The starting design is a 79-residue minibinder whose two helices, joined by a short loop, lie against an Activator of Hsp90 ATPase-like protein from Actinoplanes.

Target sequence: MVGVELSEERRRGIGVALNEADWVGITVEPAGHRVTVAFDVLTSPAREARTELVLDGVGRVAASLRHGRWDDPAAPVQPFGLGELPGVVRGFGGCPIYGWEFIDPPERDWLEWRDRLSLDVAFRPAPGRHVLELFQEGDTEPPRHLDLRVWFDALRVTRGGAELPVQEFIDGGRRWWNALWAGDPRTGGTGIAPVR

Starting binder: SEELEETEEEFRELAKEYKAVYDELIKAVVAGDQSAASKQRKHDLHVEFHELFKEARKLLEKIVKLQEEDRKAKKKGNH

Co-folded model of the target and the binder:
């Protein structure tokens, strides 16, 4: 399946479906220009099948890992290499992501973050048509913060190793959140019952 | 039961608040502002959203418990 055109509406829907998901892993394949981000999402019953965002045509990956408050300009930056990124993500223990953002058109400079970057690696001369940003805060004292940006051309969703049409992922997220807002008790457990 | 109805009402009021924070977060993301101030605001909104989400789920768990208690009381011929 070829990646779906990534309209603003689809980007928003993907983000909604990722709300409160546990960020459990990342795989980086520089030669293949691919980054895969793994989540345990609320829309999967009991998290029986891991959901992955597969980013293709990746031209740049940048990250900021800092120790201290997110808004502290003096928070120490921890440098690390690209090969260490999966371990850095796992070090947050699968805590829920604190945010997501699709940045379109792609920002070429992370101007206000230049002095905060732990990692900035180009895979290709052209970085990508879109940028996905994820950020996470650890619950240690002082807290740790990870901001990750991936520049990419196309996005696919997999669940349990099989491709999931992006619109189905979006629709499932919408139904789950609507059920929560309606007070469906099944959304009170961690994915105990599917909301269909 | 009266406690179940009160908890359901508490959840509905919380849900209004938490959906308002969610809507504001989505508006901020859609606006696309990449300044440090905007990113701080989005961070703060997400933290607030996360805290309200945890409260909402706690209330839903309580609702499940109270529904089970009401069901058991009906089986015993509650007086």

Every structure and outcome here is computed, and no affinity has been measured.

On the binder's first helix, Tyr18 and Tyr22 rest against target Trp181, while Ile26 and Val29 meet target Trp100. On the second, His50 hydrogen-bonds to target Glu20, Phe53 sits in a largely hydrophobic patch, and Arg57 and Leu60 follow a glycine-rich target loop. Each candidate is made from the best binder so far, the incumbent, and compared with it.

The first candidate changes histidine 50 to valine and glutamate 61 to leucine, and is predicted to bind far worse. His50 packs against target Pro96 and gives target Glu20 a hydrogen bond that valine's side chain cannot supply, whereas Glu61 only grazes the target. That suggests position 50 is responsible, but the candidate has no reliable pose to inspect.

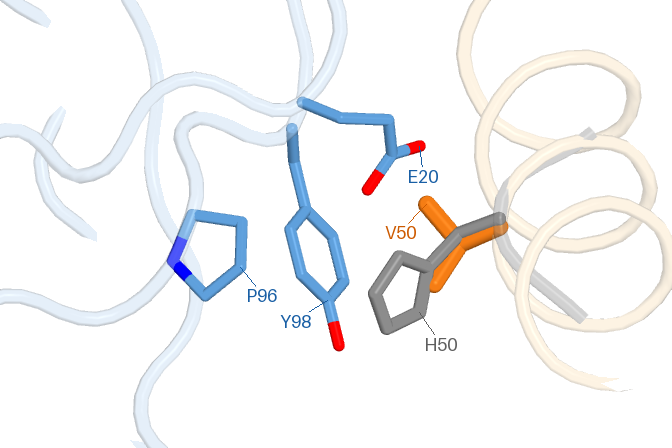
Histidine 50 to valine, overlaid on the earlier pose, with the old side chain gray, the new one orange and target Glu20, Pro96 and Tyr98 blue. The close-ups each come from a single predicted structure, whose polar contacts are dashed; some don't hold up in repeat predictions, and the text doesn't count them.

With serine 35 to arginine and leucine 60 to glycine, predicted affinity is lower. Ser35 lies at the interface's edge in the connecting loop, while Leu60 covers target Gly183, Thr187 and Gly188. Glycine would remove that cover and could loosen the helix, though the candidate's placement is uncertain.

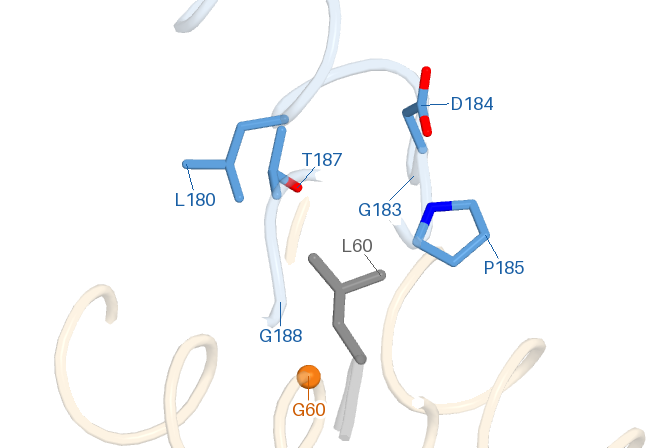
Leucine 60 to glycine, beside target Leu180, Gly183, Thr187 and Gly188.

Pairing serine 35 to arginine with phenylalanine 53 to histidine underperforms in silico. Phe53 nestles among target Glu20, Leu42, Trp176, Trp177 and Leu180, where a smaller, more polar ring probably fits less well. No dependable pose emerges, and Arg35 may share the blame.

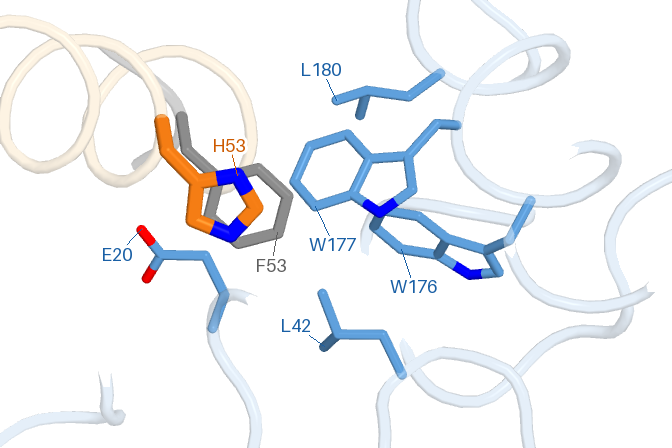
Phenylalanine 53 to histidine, among target Leu42, Trp176, Trp177 and Leu180.

Next come tyrosine 22 to phenylalanine and histidine 46 to arginine, and the modelled interface improves. Residue 22 sheds its hydroxyl and stays against target Trp181. Arg46 still lies along target Tyr98 and Gly99, without histidine's hydrogen bond to the backbone there. Binder His43 gains a hydrogen bond to target Trp70, while binder Lys39 loses its salt bridge to target Glu133. This mixed exchange does not clearly explain the gain or credit either mutation. Both are carried forward.

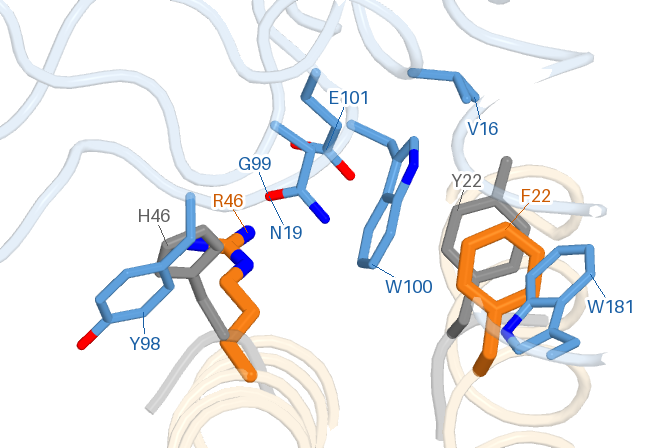
Tyrosine 22 to phenylalanine and histidine 46 to arginine, with target Val16, Tyr98, Gly99 and Trp181.

Changing histidine 50 to methionine and arginine 57 to leucine is predicted to destabilize the complex severely. In the incumbent, His50 bonds to target Glu20, and Arg57 to the backbone of target Thr187, Gly188 and Gly189. Neither nonpolar side chain can make such hydrogen bonds, a plausible cause, although the candidate cannot be placed with confidence.

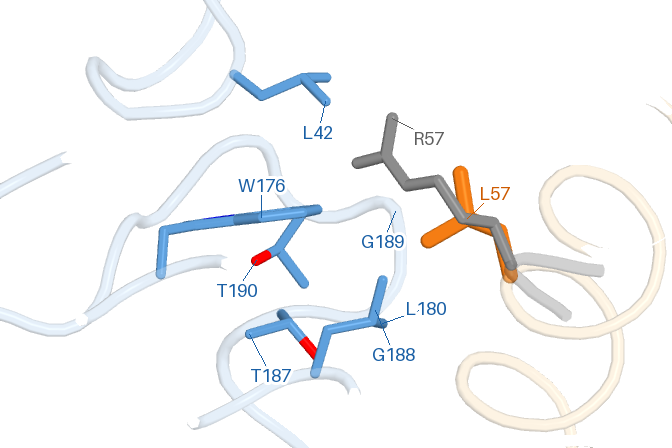
Arginine 57 to leucine, near target Trp176, Thr187, Gly188 and Gly189.

Leucine 60 to isoleucine leaves predicted affinity about the same. The isomer keeps contact with target Gly183 and Gly188 and adds Leu180, while binder Glu61 slips off target Gly189. Either hydrophobic shape seems to serve, and the incumbent keeps leucine.

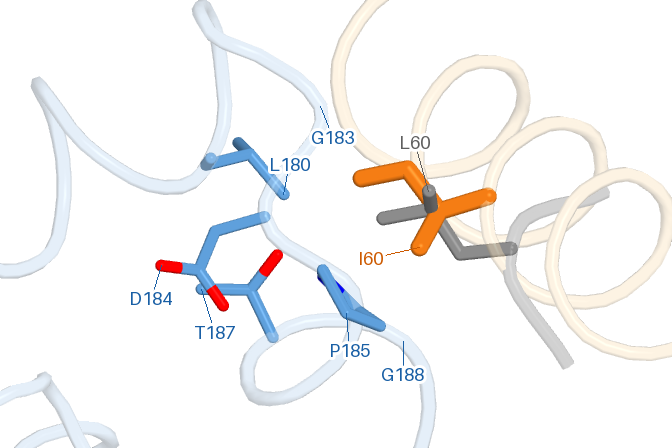
Leucine 60 to isoleucine, beside target Leu180, Gly183 and Gly188.

Tyrosine 18 to alanine is predicted to bind far better. The tyrosine lies against target Leu180 and Trp181 and hydrogen-bonds to the backbone of the former; alanine touches only the tryptophan. Elsewhere, binder Leu60 gains target Thr187 and binder Arg46 loses target Tyr98. The contacts alone do not explain so large a gain. Perhaps the bulky ring keeps the helix from settling, and a small, helix-favoring residue relieves it. This candidate becomes the incumbent.

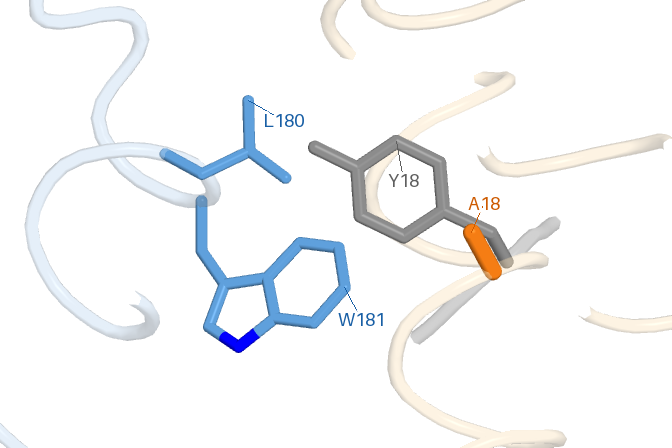
Tyrosine 18 to alanine, facing target Leu180 and Trp181.

When alanine 15 to lysine is combined with lysine 42 to threonine, the modelled interface deteriorates sharply. Lys15 reaches target Trp181 and bonds to its backbone, but Thr42, on the second helix, gives up a salt bridge with target Glu101. Binder Phe22 also loses target Val16, Asn19 and Trp177. Either the missing charge pair or a first helix displaced by Lys15 could be responsible.

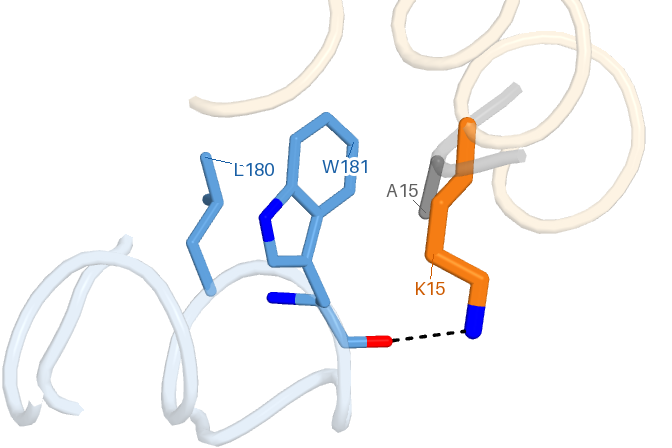
Alanine 15 to lysine, near target Leu180 and Trp181.

A candidate carrying phenylalanine 11 to glutamine and arginine 57 to asparagine has lower predicted affinity. On the first helix, Phe11 rests on target Gly183, which glutamine merely brushes. Asn57 appears too short to keep arginine's packing against target Trp176 or its bond to the target backbone at Thr187. Both losses may matter.

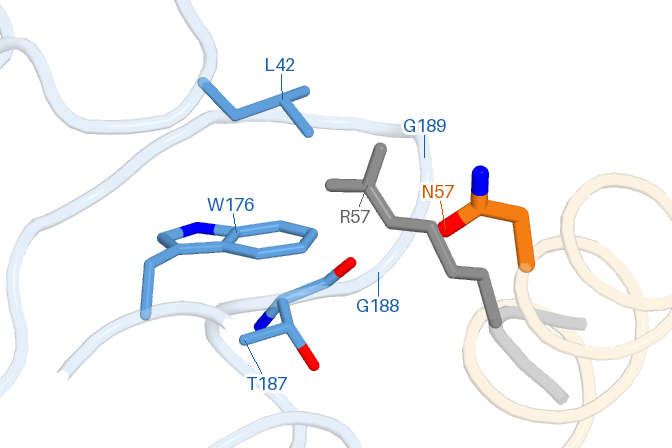
Arginine 57 to asparagine, with target Trp176, Thr187, Gly188 and Gly189.

Phenylalanine 22 to isoleucine, on its own, underperforms in silico by a wide margin. In the incumbent, the ring spans target Val16, Asn19, Trp177 and Trp181. Isoleucine meets target Trp100 instead, and binder Ile26 and Val30 lose contacts with the target's N-terminal helix. A broad aromatic face seems to seat this stretch of the binder as a short, branched side chain cannot.

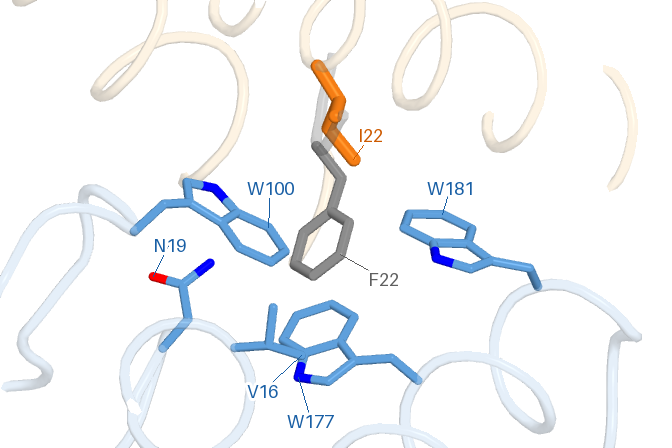
Phenylalanine 22 to isoleucine, among target Val16, Asn19, Trp100, Trp177 and Trp181.

Alanine 18 to glutamine with glutamate 61 to aspartate is predicted to bind about as well as the incumbent. Gln18 hydrogen-bonds to target Trp181, and Asp61 to target Gly189 and Thr190, while binder Phe49 loses target Trp181. The new bonds may simply replace bonds to water, bringing little net benefit. Neither mutation is kept.

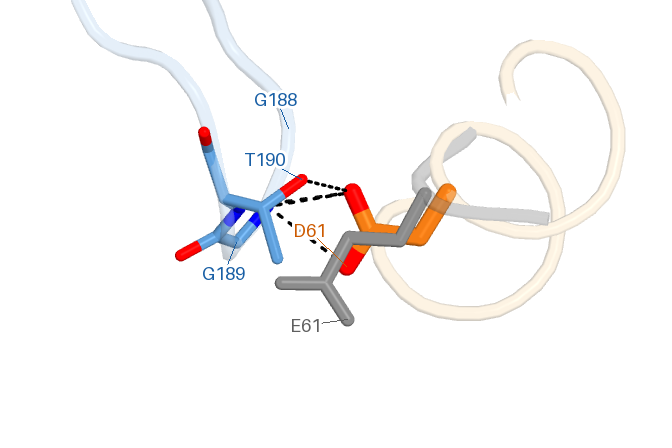
Glutamate 61 to aspartate, beside target Gly188, Gly189 and Thr190.

Together, alanine 18 to phenylalanine and histidine 50 to valine are predicted to destabilize the complex. Phe18 packs against target Trp177 and Leu180, but Val50 loses the hydrogen bond to target Glu20 and the packing against target Pro96 and Ile97. Lost histidine contacts and renewed bulk at position 18 both fit earlier results, so the cost cannot be apportioned.

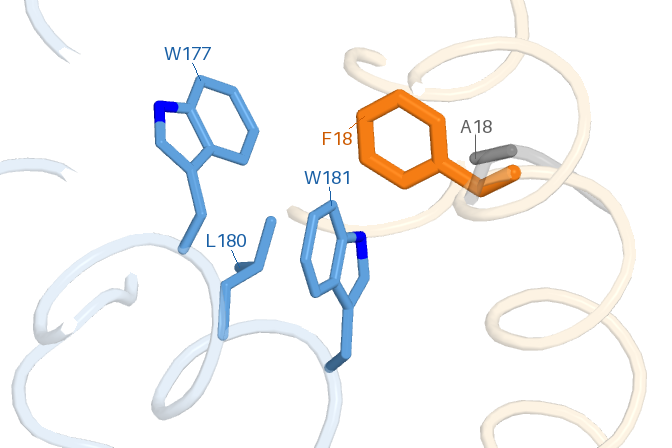
Alanine 18 to phenylalanine, facing target Trp177, Leu180 and Trp181.

Predicted affinity is far lower with phenylalanine 22 to valine and histidine 50 to asparagine. Like isoleucine, Val22 trades the ring's contacts for target Trp100. Asn50 can form hydrogen bonds but hardly reaches target Glu20, so polarity alone does not preserve that contact. The change at position 22 could account for much of the drop.

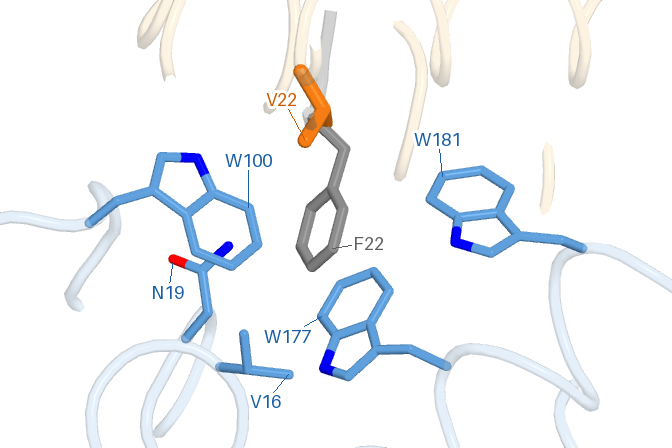
Phenylalanine 22 to valine, among target Val16, Asn19, Trp100, Trp177 and Trp181.

The single mutation arginine 57 to serine is predicted to bind worse. Serine makes no lasting contact, where arginine reaches target Trp176 and the backbone of target Thr187. Gains elsewhere, including binder His43 against target Phe135, do not compensate. Arginine's length and hydrogen-bond donors appear well suited to this loop's backbone carbonyls.

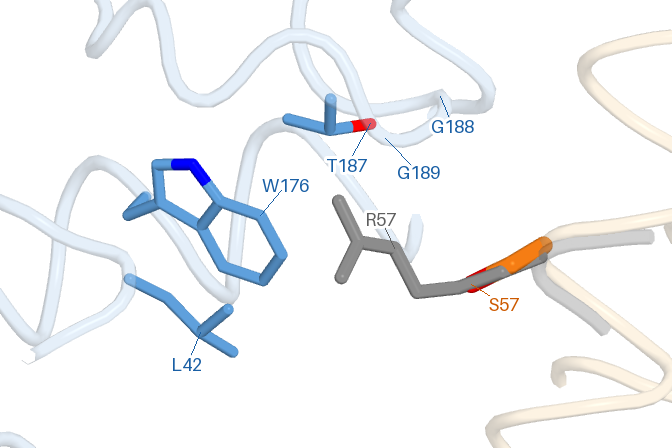
Arginine 57 to serine, near target Trp176, Thr187, Gly188 and Gly189.

Lysine 27 to aspartate with valine 64 to glycine outperforms the incumbent in silico. On the first helix, a positive charge near target Arg12 becomes a negative one and forms a salt bridge. On the second, Gly64 largely gives up valine's contact with target Pro185, while nearby binder Leu60 gains target Leu180. The salt bridge is an attractive explanation, but neither mutation is tested alone. Both are carried forward.

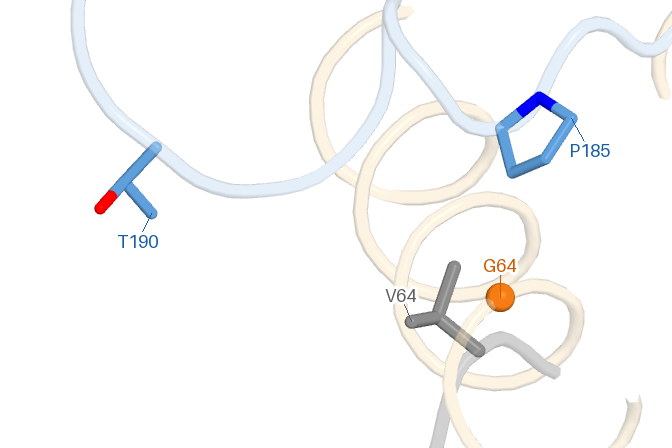
Valine 64 to glycine, near target Pro185 and Thr190.

After isoleucine 26 to leucine, the modelled interface is neither clearly better nor worse. Leucine keeps target Arg12 and Val16 and exchanges target Trp100 for Gly15, while binder Asp23 gains a salt bridge to that same arginine. The trade appears even, and isoleucine stays.

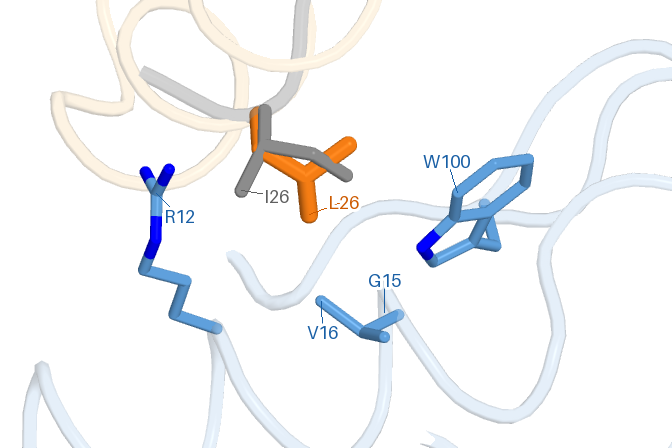
Isoleucine 26 to leucine, among target Arg12, Gly15, Val16 and Trp100.

Valine 29 to isoleucine with glutamate 61 to arginine roughly matches the incumbent in silico. Ile29 touches target Trp100 and Glu101 just as valine does. Arg61 bonds to the backbone of target Gly188, but binder Arg57 loses contacts with target Trp176, Gly189 and Gly191, as though the arginines compete for the loop. The incumbent is retained.

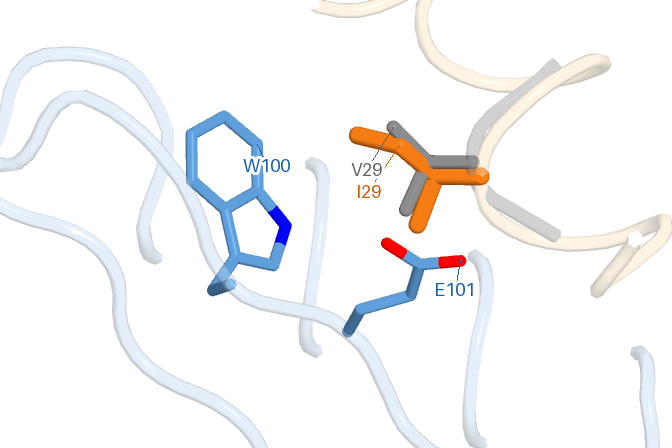
Valine 29 to isoleucine, beside target Trp100 and Glu101.

The best design overall carries tyrosine 18 to alanine, tyrosine 22 to phenylalanine, lysine 27 to aspartate, histidine 46 to arginine and valine 64 to glycine. It is predicted to bind far better than the start, with a confidently modelled interface.

Final binder: SEELEETEEEFRELAKEAKAVFDELIDAVVAGDQSAASKQRKHDLRVEFHELFKEARKLLEKIGKLQEEDRKAKKKGNH

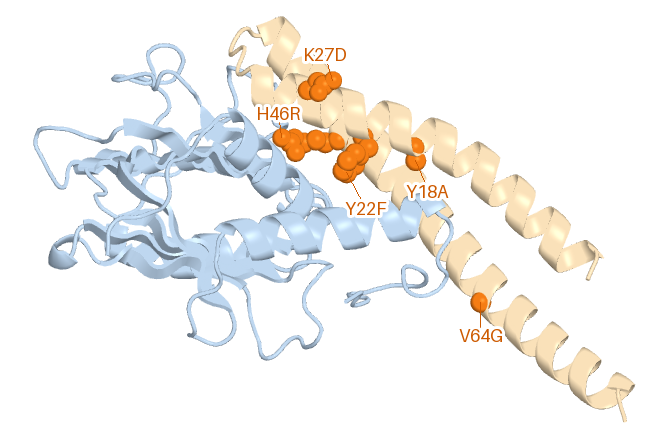
The whole final complex, with the target pale blue, the binder pale orange and side chains that differ from the start as orange spheres.

Against this target, the predictions favor a first helix with phenylalanine at position 22, lying against target Trp177 and Trp181, and little bulk beside it at position 18. Alanine suits that neighboring site, and flexible glutamine seems tolerated. Positions 26 and 29 accept similar aliphatic side chains, and aspartate at 27 complements target Arg12, although its benefit, like those of binder Arg46 and Gly64, is never isolated.

On the second helix, the predictions favor arginine at 57 to reach the backbone of the target's glycine-rich loop. Paired mutations also point to histidine at 50 for target Glu20, phenylalanine at 53 for the hydrophobic patch, leucine or isoleucine at 60, and possibly lysine at 42 for target Glu101. They argue against short branched residues at 22, a large ring at 18, and short or nonpolar replacements at 50 and 57. Extra hydrogen bonds around position 61 bring no evident predicted gain.